# Mutations in a nanobody against a Knr4/Smi1-like protein

The target was a Knr4/Smi1-like domain-containing protein from Actinomycetes.

Target sequence: MTDDPDRPEDTMHWAVEELGRVMRPPAGGGDTVDWEALRAETGWELPVDYRDFVAVYGLGAIGDSIGILTPAFGGYPYEDHLLHGTEWPPEDGTLTWASNEAGDDFLWTCVGEPDEWRVVFRPRNRRGEHQYDMGMAEFLLRLVRREIRPPLGAELEFPATFVSWREEETRLLDEDGDLEGF

Starting nanobody, numbered sequentially rather than by an antibody scheme: QVQLVETGGGLVQAGGSLRLSCVASGGSFRSLLAGWFRQAPGKERDFVAGINLRSGSTYYQDSVKGRFTISRDNAKNTVYLQMNSLKPEDTAVYYCKAFVLDFGGILRSADVWGRGTLVTVSS

Predicted structure:
């Protein structure tokens, strides 16, 4: 499969489309981010596959284990996790986009244009990073399909599921709000 | 990471009023439920009032109904307790509690407590 830099404007990144077939997106969709305003205010430009992932899935967790970091831009009720005090260009040339319960980091090496950034898995308590010649959405797709097996410090159950912050908030409140047991 | 800070306690005469504030800050989170508890000397910490921060629904211990009002300002991450017609038996340390969804890391819920603010009602 070849990346076409002139792909139609309304085309979803292929890895996010495929991911949706094996890991159900939240019924209400992901998060809407004003990426142009974010770039103007912060200087950050982010990969298309990440932006499509955020639109489809949003802030949330895979397998109750891997938390996806998203910017809280445009009036969301949560603070910016992705950029949190990081200025462009990043001092060490990396940007973390997810972490898991064990403290492992999933990051990009920010080399070249954003769509050329590649994934690195950085175990919390290990030296030796694990590099993958792919973007984050393809990385997640292959992880969920068990085609790659980074040495995760925290177990990921299969089939992998995604829970958005909205779904978790609704779940926590729908059980009566529990004001009496509060 | 998430912290709750209460303010507004102090000494007041019976029949008087006080307004307590609880400000939530620190980290990345969303408060879902909040409330006030109180602990009088030698007694257990007791529920006073609670609020669902999404819906605005409230619940009160019977002994404070009609005298106390819990409210919120979600834009400021702040919850209030308006205490009117205060009685000496309302004397206690008042604690704010919040049930939060913590967005740091892997999306976890937690209970968070403030340090408390002393309310003394003199007869």
């Amino acid at each position: 499969m070849t990346d076409d830099p002139d792909r139609p404007e309304d085309t979803m990144h292929w890895a996010v489309e495929e991911l949706g077939r094996v890991m159900r997106p939240p019924a209400g969709g992901g998060d809407t981010v004003d990426w142009e305003a974010l770039r103007a205010e912060t200087g950050w430009e982010l990969p298309v596959d990440y932006r499509d992932f955020v639109a489809v899935y949003g802030l949330g967790a895979i397998g109750d284990s891997i938390g996806i970091l998203t910017p809280a831009f445009g009036g969301y009720p949560y603070e910016d996790h992705l950029l949190h005090g990081t200025e462009w260009p990043p001092e060490d040339g990396t940007l973390t986009w997810a972490s898991n319960e064990a403290g492992d980091d999933f990051l990009w090496t920010c080399v070249g244009e954003p769509d050329e950034w590649r994934v690195v898995f950085r175990p919390r308590n290990r030296r030796g990073e694990h590099q993958y010649d792919m973007g984050m959405a393809e990385f997640l797709l292959r992880l969920v399909r068990r085609e790659i097996r980074p040495p995760l410090g925290a177990e990921l159950e299969f089939p992998a599921t995604f829970v958005s912050w909205r779904e978790e908030e609704t779940r926590l409140l729908d059980e009566d709000g529990d004001l009496e047991g509060f | 990471q998430v912290q709750l800070v209460e303010t507004g306690g102090g000494l007041v005469q019976a029949g008087g009023s006080l307004r307590l504030s609880c400000v939530a800050s620190g980290g990345s989170f969303r408060s879902l439920l909040a409330g006030w508890f109180r602990q009088a000397p030698g007694k257990e910490r007791d529920f006073v009032a609670g609020i669902n921060l999404r819906s605005g629904s409230t619940y009160y211990q019977d002994s404070v109904k009609g005298r106390f009002t819990i409210s919120r300002d979600n834009a400021k991450n702040t919850v209030y307790l308006q205490m009117n017609s205060l009685k000496p038996e309302d004397t206690a340390v008042y604690y704010c509690k919040a049930f939060v969804l913590d967005f740091g890391g892997i999306l976890r819920s937690a209970d968070v407590w403030g340090r408390g603010t002393l309310v003394t009602v003199s007869s």

Every structure and every effect on binding was computed, not measured.

## Tryptophan in place of Ser109

With tryptophan in place of Ser109, the nanobody was predicted to hold the target far more weakly. In the starting design, this CDR3 serine lay against Leu172 on a target helix. The candidate could not be placed reliably on the target, so its contacts were unknown, but there was probably too little room for an indole ring. The starting design remained the template, the best design so far and the basis for the next mutation.

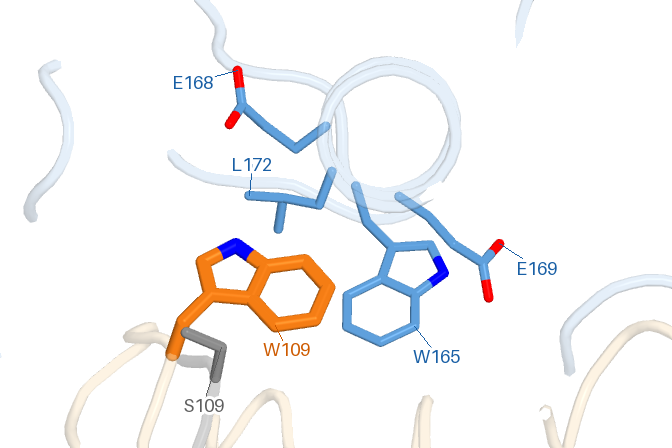
Tryptophan (orange) in place of Ser109 (gray), with target residues Trp165, Glu168, Glu169 and Leu172 in blue. The close-ups each come from a single predicted structure, whose polar contacts are dashed; the discussion ignores those that don't recur across predictions.

## Proline in place of Phe103

Proline in place of Phe103 produced far looser predicted binding than the template and was discarded. The CDR3 phenylalanine had rested on a hydrophobic patch formed by the target's Leu59, Tyr78 and Trp165, whereas the candidate had no convincing bound arrangement. Proline restricts the backbone and removes its amide hydrogen, which may have distorted this part of the loop.

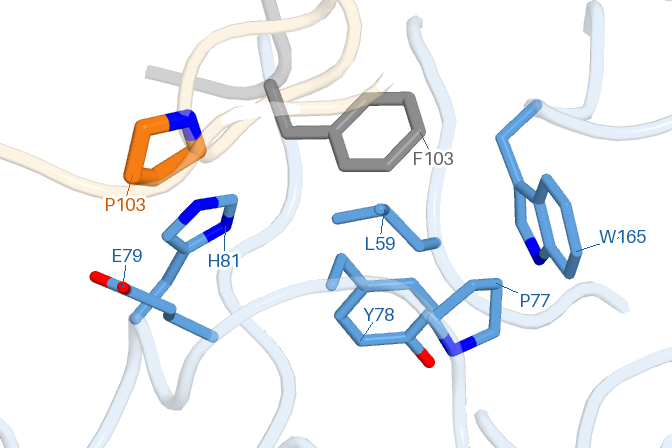
Proline in place of Phe103, laid onto the template's pose, with target residues including Leu59, Tyr78 and Trp165.

## Glycine in place of Ala34

Glycine in place of Ala34 was a probable improvement in modelled binding. This CDR1 position only grazed the target's Phe182, with or without its methyl group, but the binder's Phe99 gained a contact with target Asp176. Removing the methyl may have let nearby side chains settle differently. The Gly34 candidate became the template.

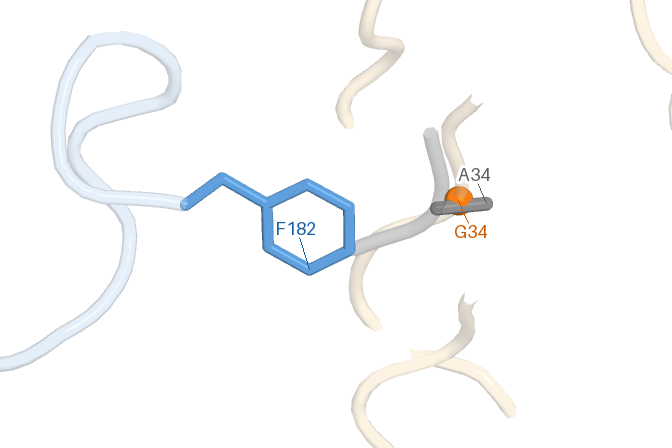
Glycine in place of Ala34, with the target's Phe182.

## Phenylalanine in place of Ser109

As long as it carried phenylalanine in place of Ser109, the binder was expected to fall far short of the template. The serine had touched target Leu172, and no dependable complex emerged once it was replaced. Together with the tryptophan result, this suggested that a large ring did not fit beside the target helix. Ser109 stayed.

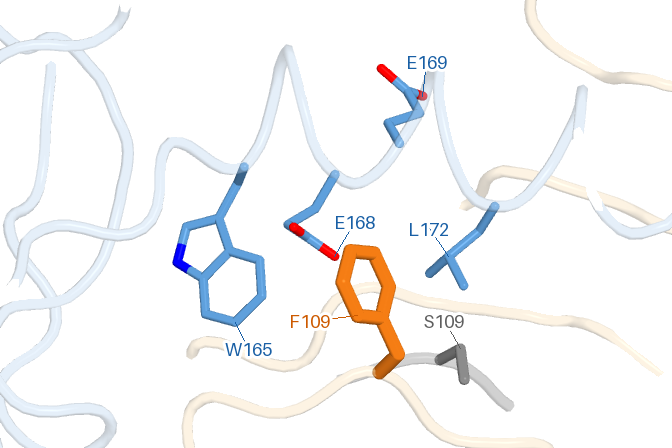
Phenylalanine in place of Ser109, with target residues Trp165, Glu168, Glu169 and Leu172.

## Leucine in place of Ile51

Were leucine adopted in place of Ile51, the prediction was that the target would be held more weakly. Either side chain at this CDR2 position only brushed target Leu179. Elsewhere, the binder's Asn52 reached target Leu179 and its Leu101 reached target Trp165, while its Leu33 and Phe99 lost the target's Gly177 and Asp176, respectively. The altered branching seemed to act indirectly, although this exchange of contacts did not clearly explain the loss. Ile51 was kept.

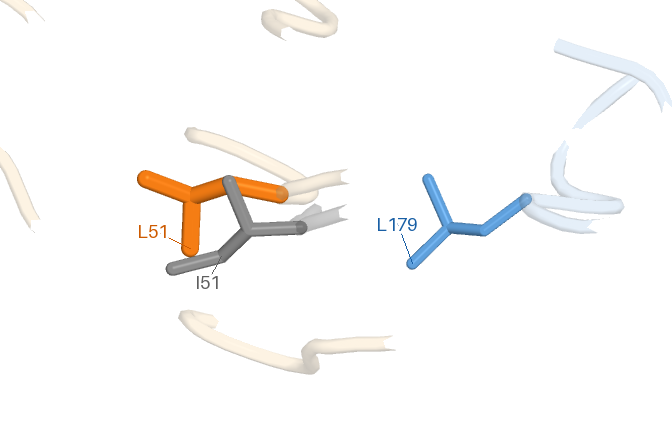
Leucine in place of Ile51, with the target's Leu179.

## Asparagine in place of Ser28

Compared with the template, asparagine in place of Ser28 gave roughly equivalent predicted binding. The CDR1 serine had made a hydrogen bond to the backbone of Asp80 in a target loop. Asparagine bonded to the backbone of the adjacent Glu79 instead and leaned on Tyr78 and His81 of the same loop, while the binder's Ile106 lost target Asn100. The gains and losses apparently balanced, and the template was unchanged.

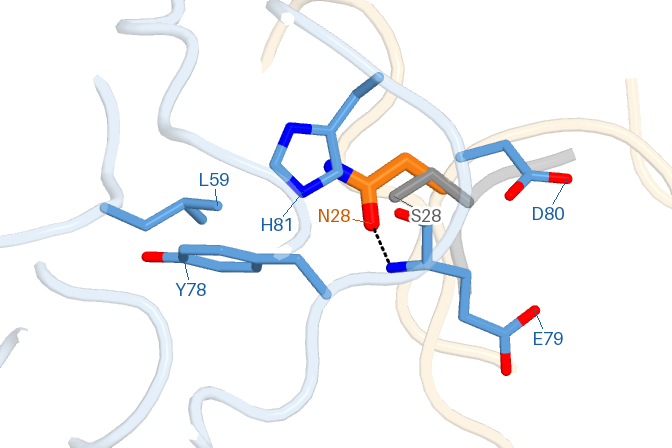
Asparagine in place of Ser28, with target residues including Tyr78, Glu79, Asp80 and His81.

## Tryptophan in place of Phe103

Tryptophan in place of Phe103 was computed to be a probable impairment and was not kept. The larger ring still touched target Leu59, but it traded the target's Tyr78 and Trp165 for Tyr76 and His81. It may have been too bulky to sit where phenylalanine had, so that its extra hydrophobic surface brought no benefit.

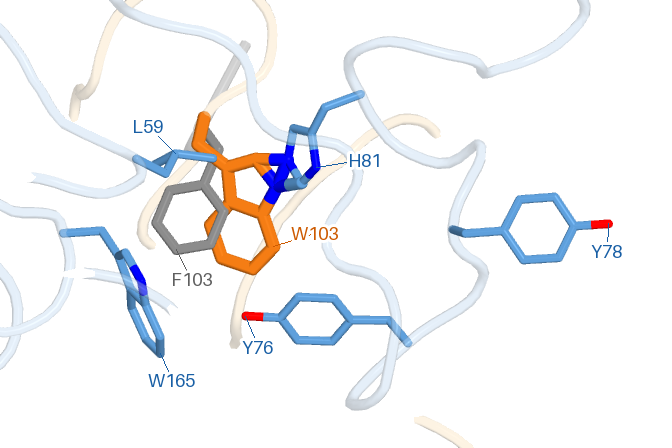
Tryptophan in place of Phe103, with target residues Leu59, Tyr76, Tyr78, His81 and Trp165.

## Alanine in place of Ser28

With alanine in place of Ser28, the binder was predicted to track the template closely. Losing the hydroxyl removed the hydrogen bond to the backbone of target Asp80 and left only a glancing contact with target Glu79. Elsewhere, the binder's Phe99 picked up target Phe182. The hydrogen bond therefore looked dispensable, perhaps because water could satisfy the loop equally well. With nothing gained, Ser28 remained.

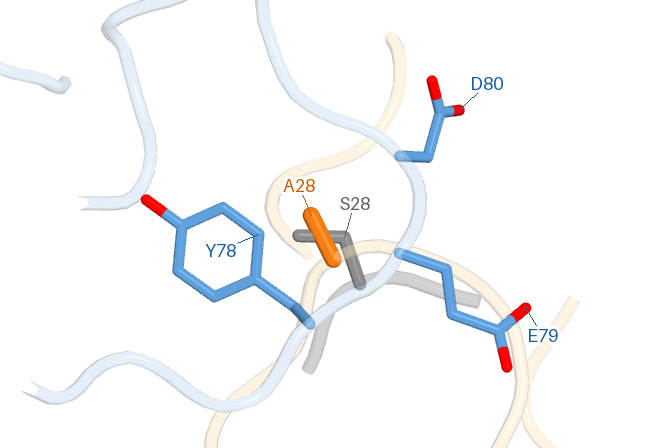
Alanine in place of Ser28, with target residues Tyr78, Glu79 and Asp80.

## Glutamate in place of Ser57

Had glutamate been adopted in place of Ser57, the target would have been held about as tightly, according to the prediction. The CDR2 serine had scarcely reached target Leu179, whereas the longer glutamate lay against it. The binder's Phe47 and Phe99 also gained contact with target Phe182, and its Leu107 with target Ala61. The cost of bringing a charge near leucine on an acidic target may have offset these additions. The mutation was not carried forward.

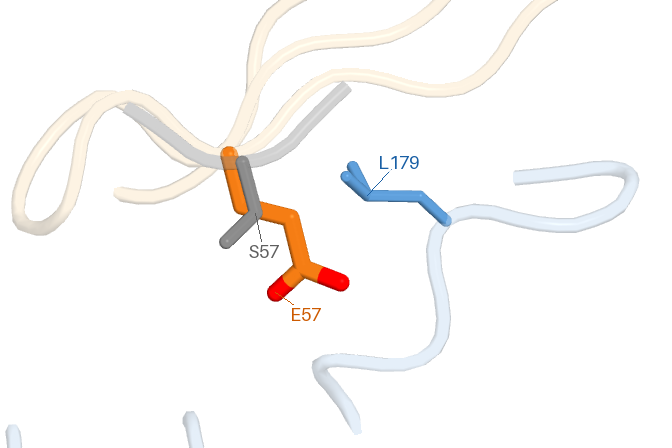
Glutamate in place of Ser57, with the target's Leu179.

## Asparagine in place of Phe103

Asparagine in place of Phe103 produced far looser modelled binding than the template. It kept target Trp165 but gave up the target's Leu59 and Tyr78. The binder's Arg30 now touched that tyrosine, while its Leu33 and Phe99 lost target Gly177 and Asp176. A polar amide was probably a poor partner for the hydrophobic patch, since it would shed water with little in return. The candidate was set aside.

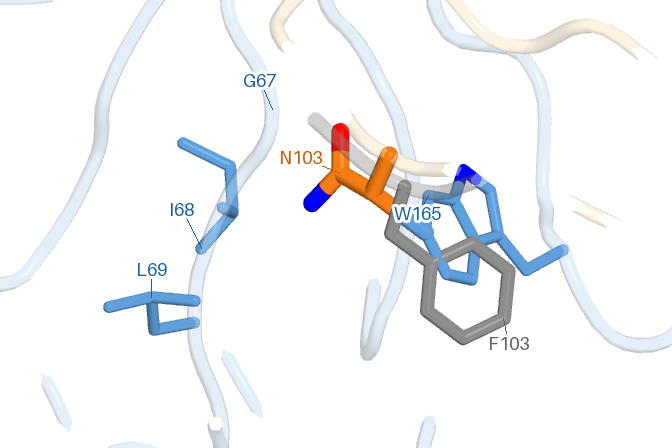
Asparagine in place of Phe103, with the template laid onto the new pose and target residues Gly67, Ile68, Leu69 and Trp165 drawn.

## Leucine in place of Phe103

For leucine in place of Phe103, the prediction was a probable improvement. Leucine preserved the contacts with target Leu59 and Trp165, though not with Tyr78. The binder's Leu101 gained target Leu172, and its Arg30 no longer packed against target Glu169. The patch evidently did not need an aromatic partner, and a compact, branched hydrocarbon may have fitted it more easily. Leu103 joined Gly34 in the template.

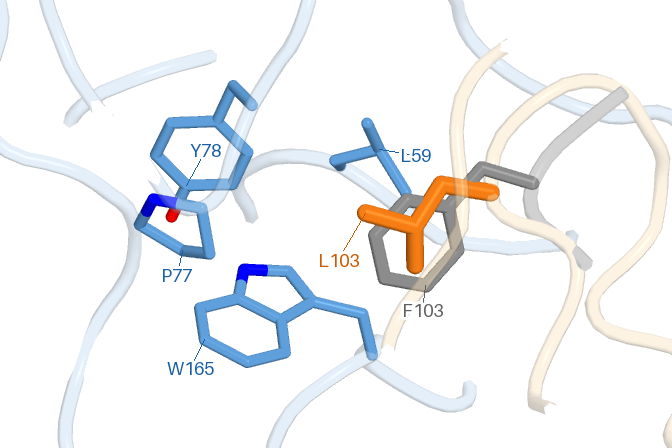
Leucine in place of Phe103, with target residues Leu59, Pro77, Tyr78 and Trp165.

## Proline in place of Ile106

As long as proline stood in place of Ile106, the nanobody was expected to outbind the template. The CDR3 isoleucine had touched the target's Ser65, Ile66 and Glu101, and proline gave up only Ile66. Nearby, the binder's Arg108 gained a hydrogen bond to the backbone of target Asp64, and its Arg30 again settled against target Glu169. Here the ring may have steadied a loop shape suited to binding, in contrast to position 103. Pro106 was carried forward with Gly34 and Leu103.

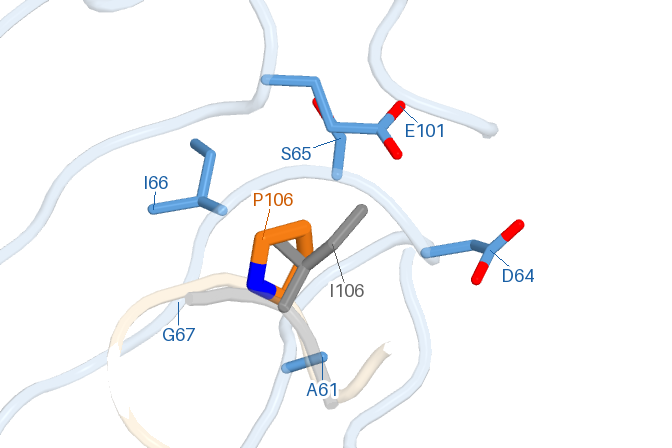
Proline in place of Ile106, with target residues including Asp64, Ser65, Ile66 and Glu101.

## Arginine in place of Leu101

With arginine in place of Leu101, the target was predicted to be held far more weakly. The CDR3 leucine had lain along Glu168 and Glu169 of the target helix, so a positive charge might have seemed a natural match, yet the candidate found no reliable binding position. Leucine probably covered the nonpolar stems of those glutamates, in a space ill suited to a long, charged side chain. The template kept Leu101.

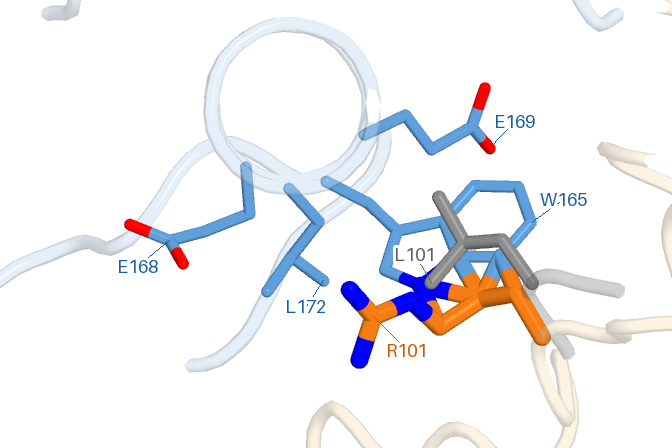
Arginine in place of Leu101, with target residues Trp165, Glu168, Glu169 and Leu172.

## Histidine in place of Leu101

Set against the template, histidine in place of Leu101 gave far looser computed binding and was dropped. No trustworthy complex showed what became of leucine's contacts with target Glu168 and Glu169. Histidine is shorter than arginine and mostly neutral, so length and charge alone were unlikely to explain both results. The site more plausibly depended on leucine's shape and nonpolar surface.

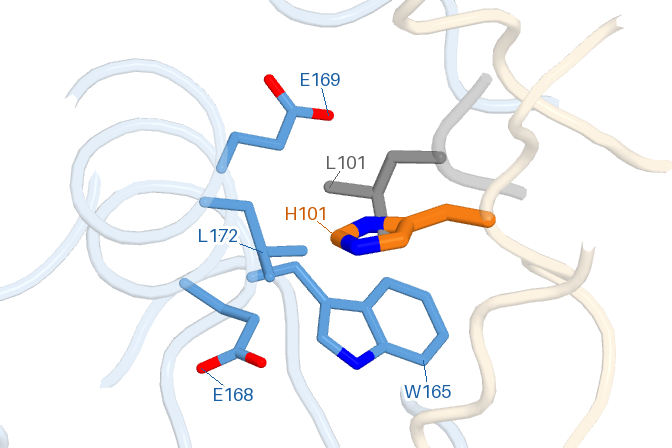
Histidine in place of Leu101, with target residues Trp165, Glu168, Glu169 and Leu172.

## Valine in place of Leu103

Valine in place of Leu103 was a probable wash for predicted binding. In this template, leucine rested only on target Leu59. Valine kept that contact and added target Tyr78, while the binder's Arg30 lost its packing against target Glu169. Either branched hydrocarbon seemed to satisfy the patch, and Leu103 stayed.

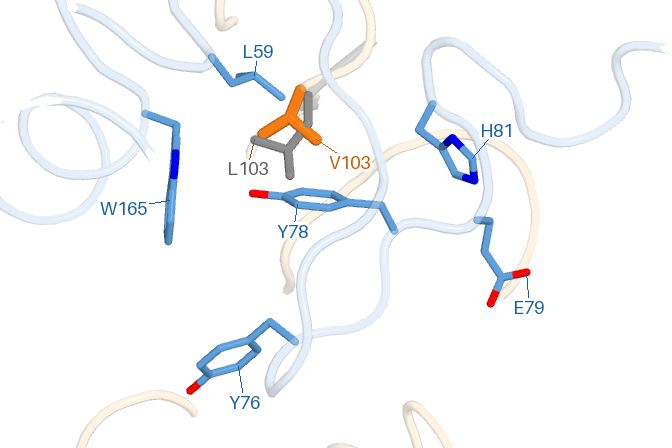
Valine in place of Leu103, with target residues including Leu59, Tyr78 and Trp165.

## The final design and what the predictions favored

The best design carried glycine in place of Ala34, leucine in place of Phe103 and proline in place of Ile106. It was predicted to bind far better than the starting nanobody, and its interface was modelled with confidence.

Final sequence: QVQLVETGGGLVQAGGSLRLSCVASGGSFRSLLGGWFRQAPGKERDFVAGINLRSGSTYYQDSVKGRFTISRDNAKNTVYLQMNSLKPEDTAVYYCKAFVLDLGGPLRSADVWGRGTLVTVSS

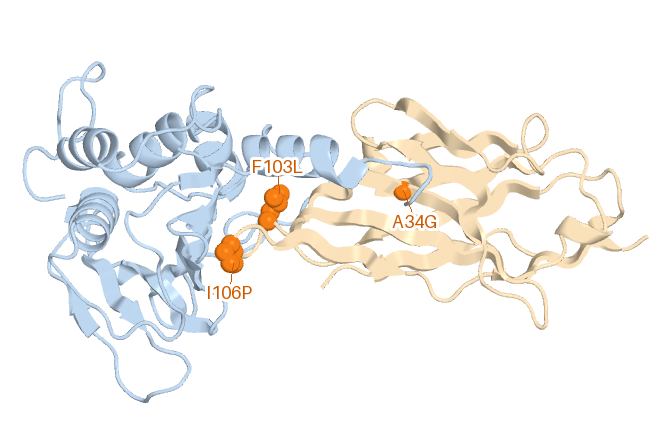
The final complex, with the target in pale blue, the binder in pale orange and the side chains that differ from the start as orange spheres.

The favored design covered the target helix with hydrophobic side chains. The binder's Leu32, Leu33, Phe99, Leu101 and Leu107 lay along the stretch from target Trp165 to Gly177, while its Phe37 and Lys97 met target Phe182 and its Tyr59 met target Leu179 and Glu180. Salt bridges joined binder Arg30 to target Glu169, and binder Arg108 to target Asp64 and Glu101. Of these binder positions only 101 was mutated, so the case for the others rested on modelled contacts alone.

Among the residues tried, the predictions favored leucine at binder position 101, a compact hydrocarbon such as leucine or valine at 103, proline at 106, the small serine at 109, glycine at 34 and isoleucine at 51. Positions 28 and 57 tolerated their mutations without benefit. The predictions argued against large rings at 109, against proline, asparagine or tryptophan at 103, and against arginine or histidine at 101, however inviting the target's nearby glutamates looked.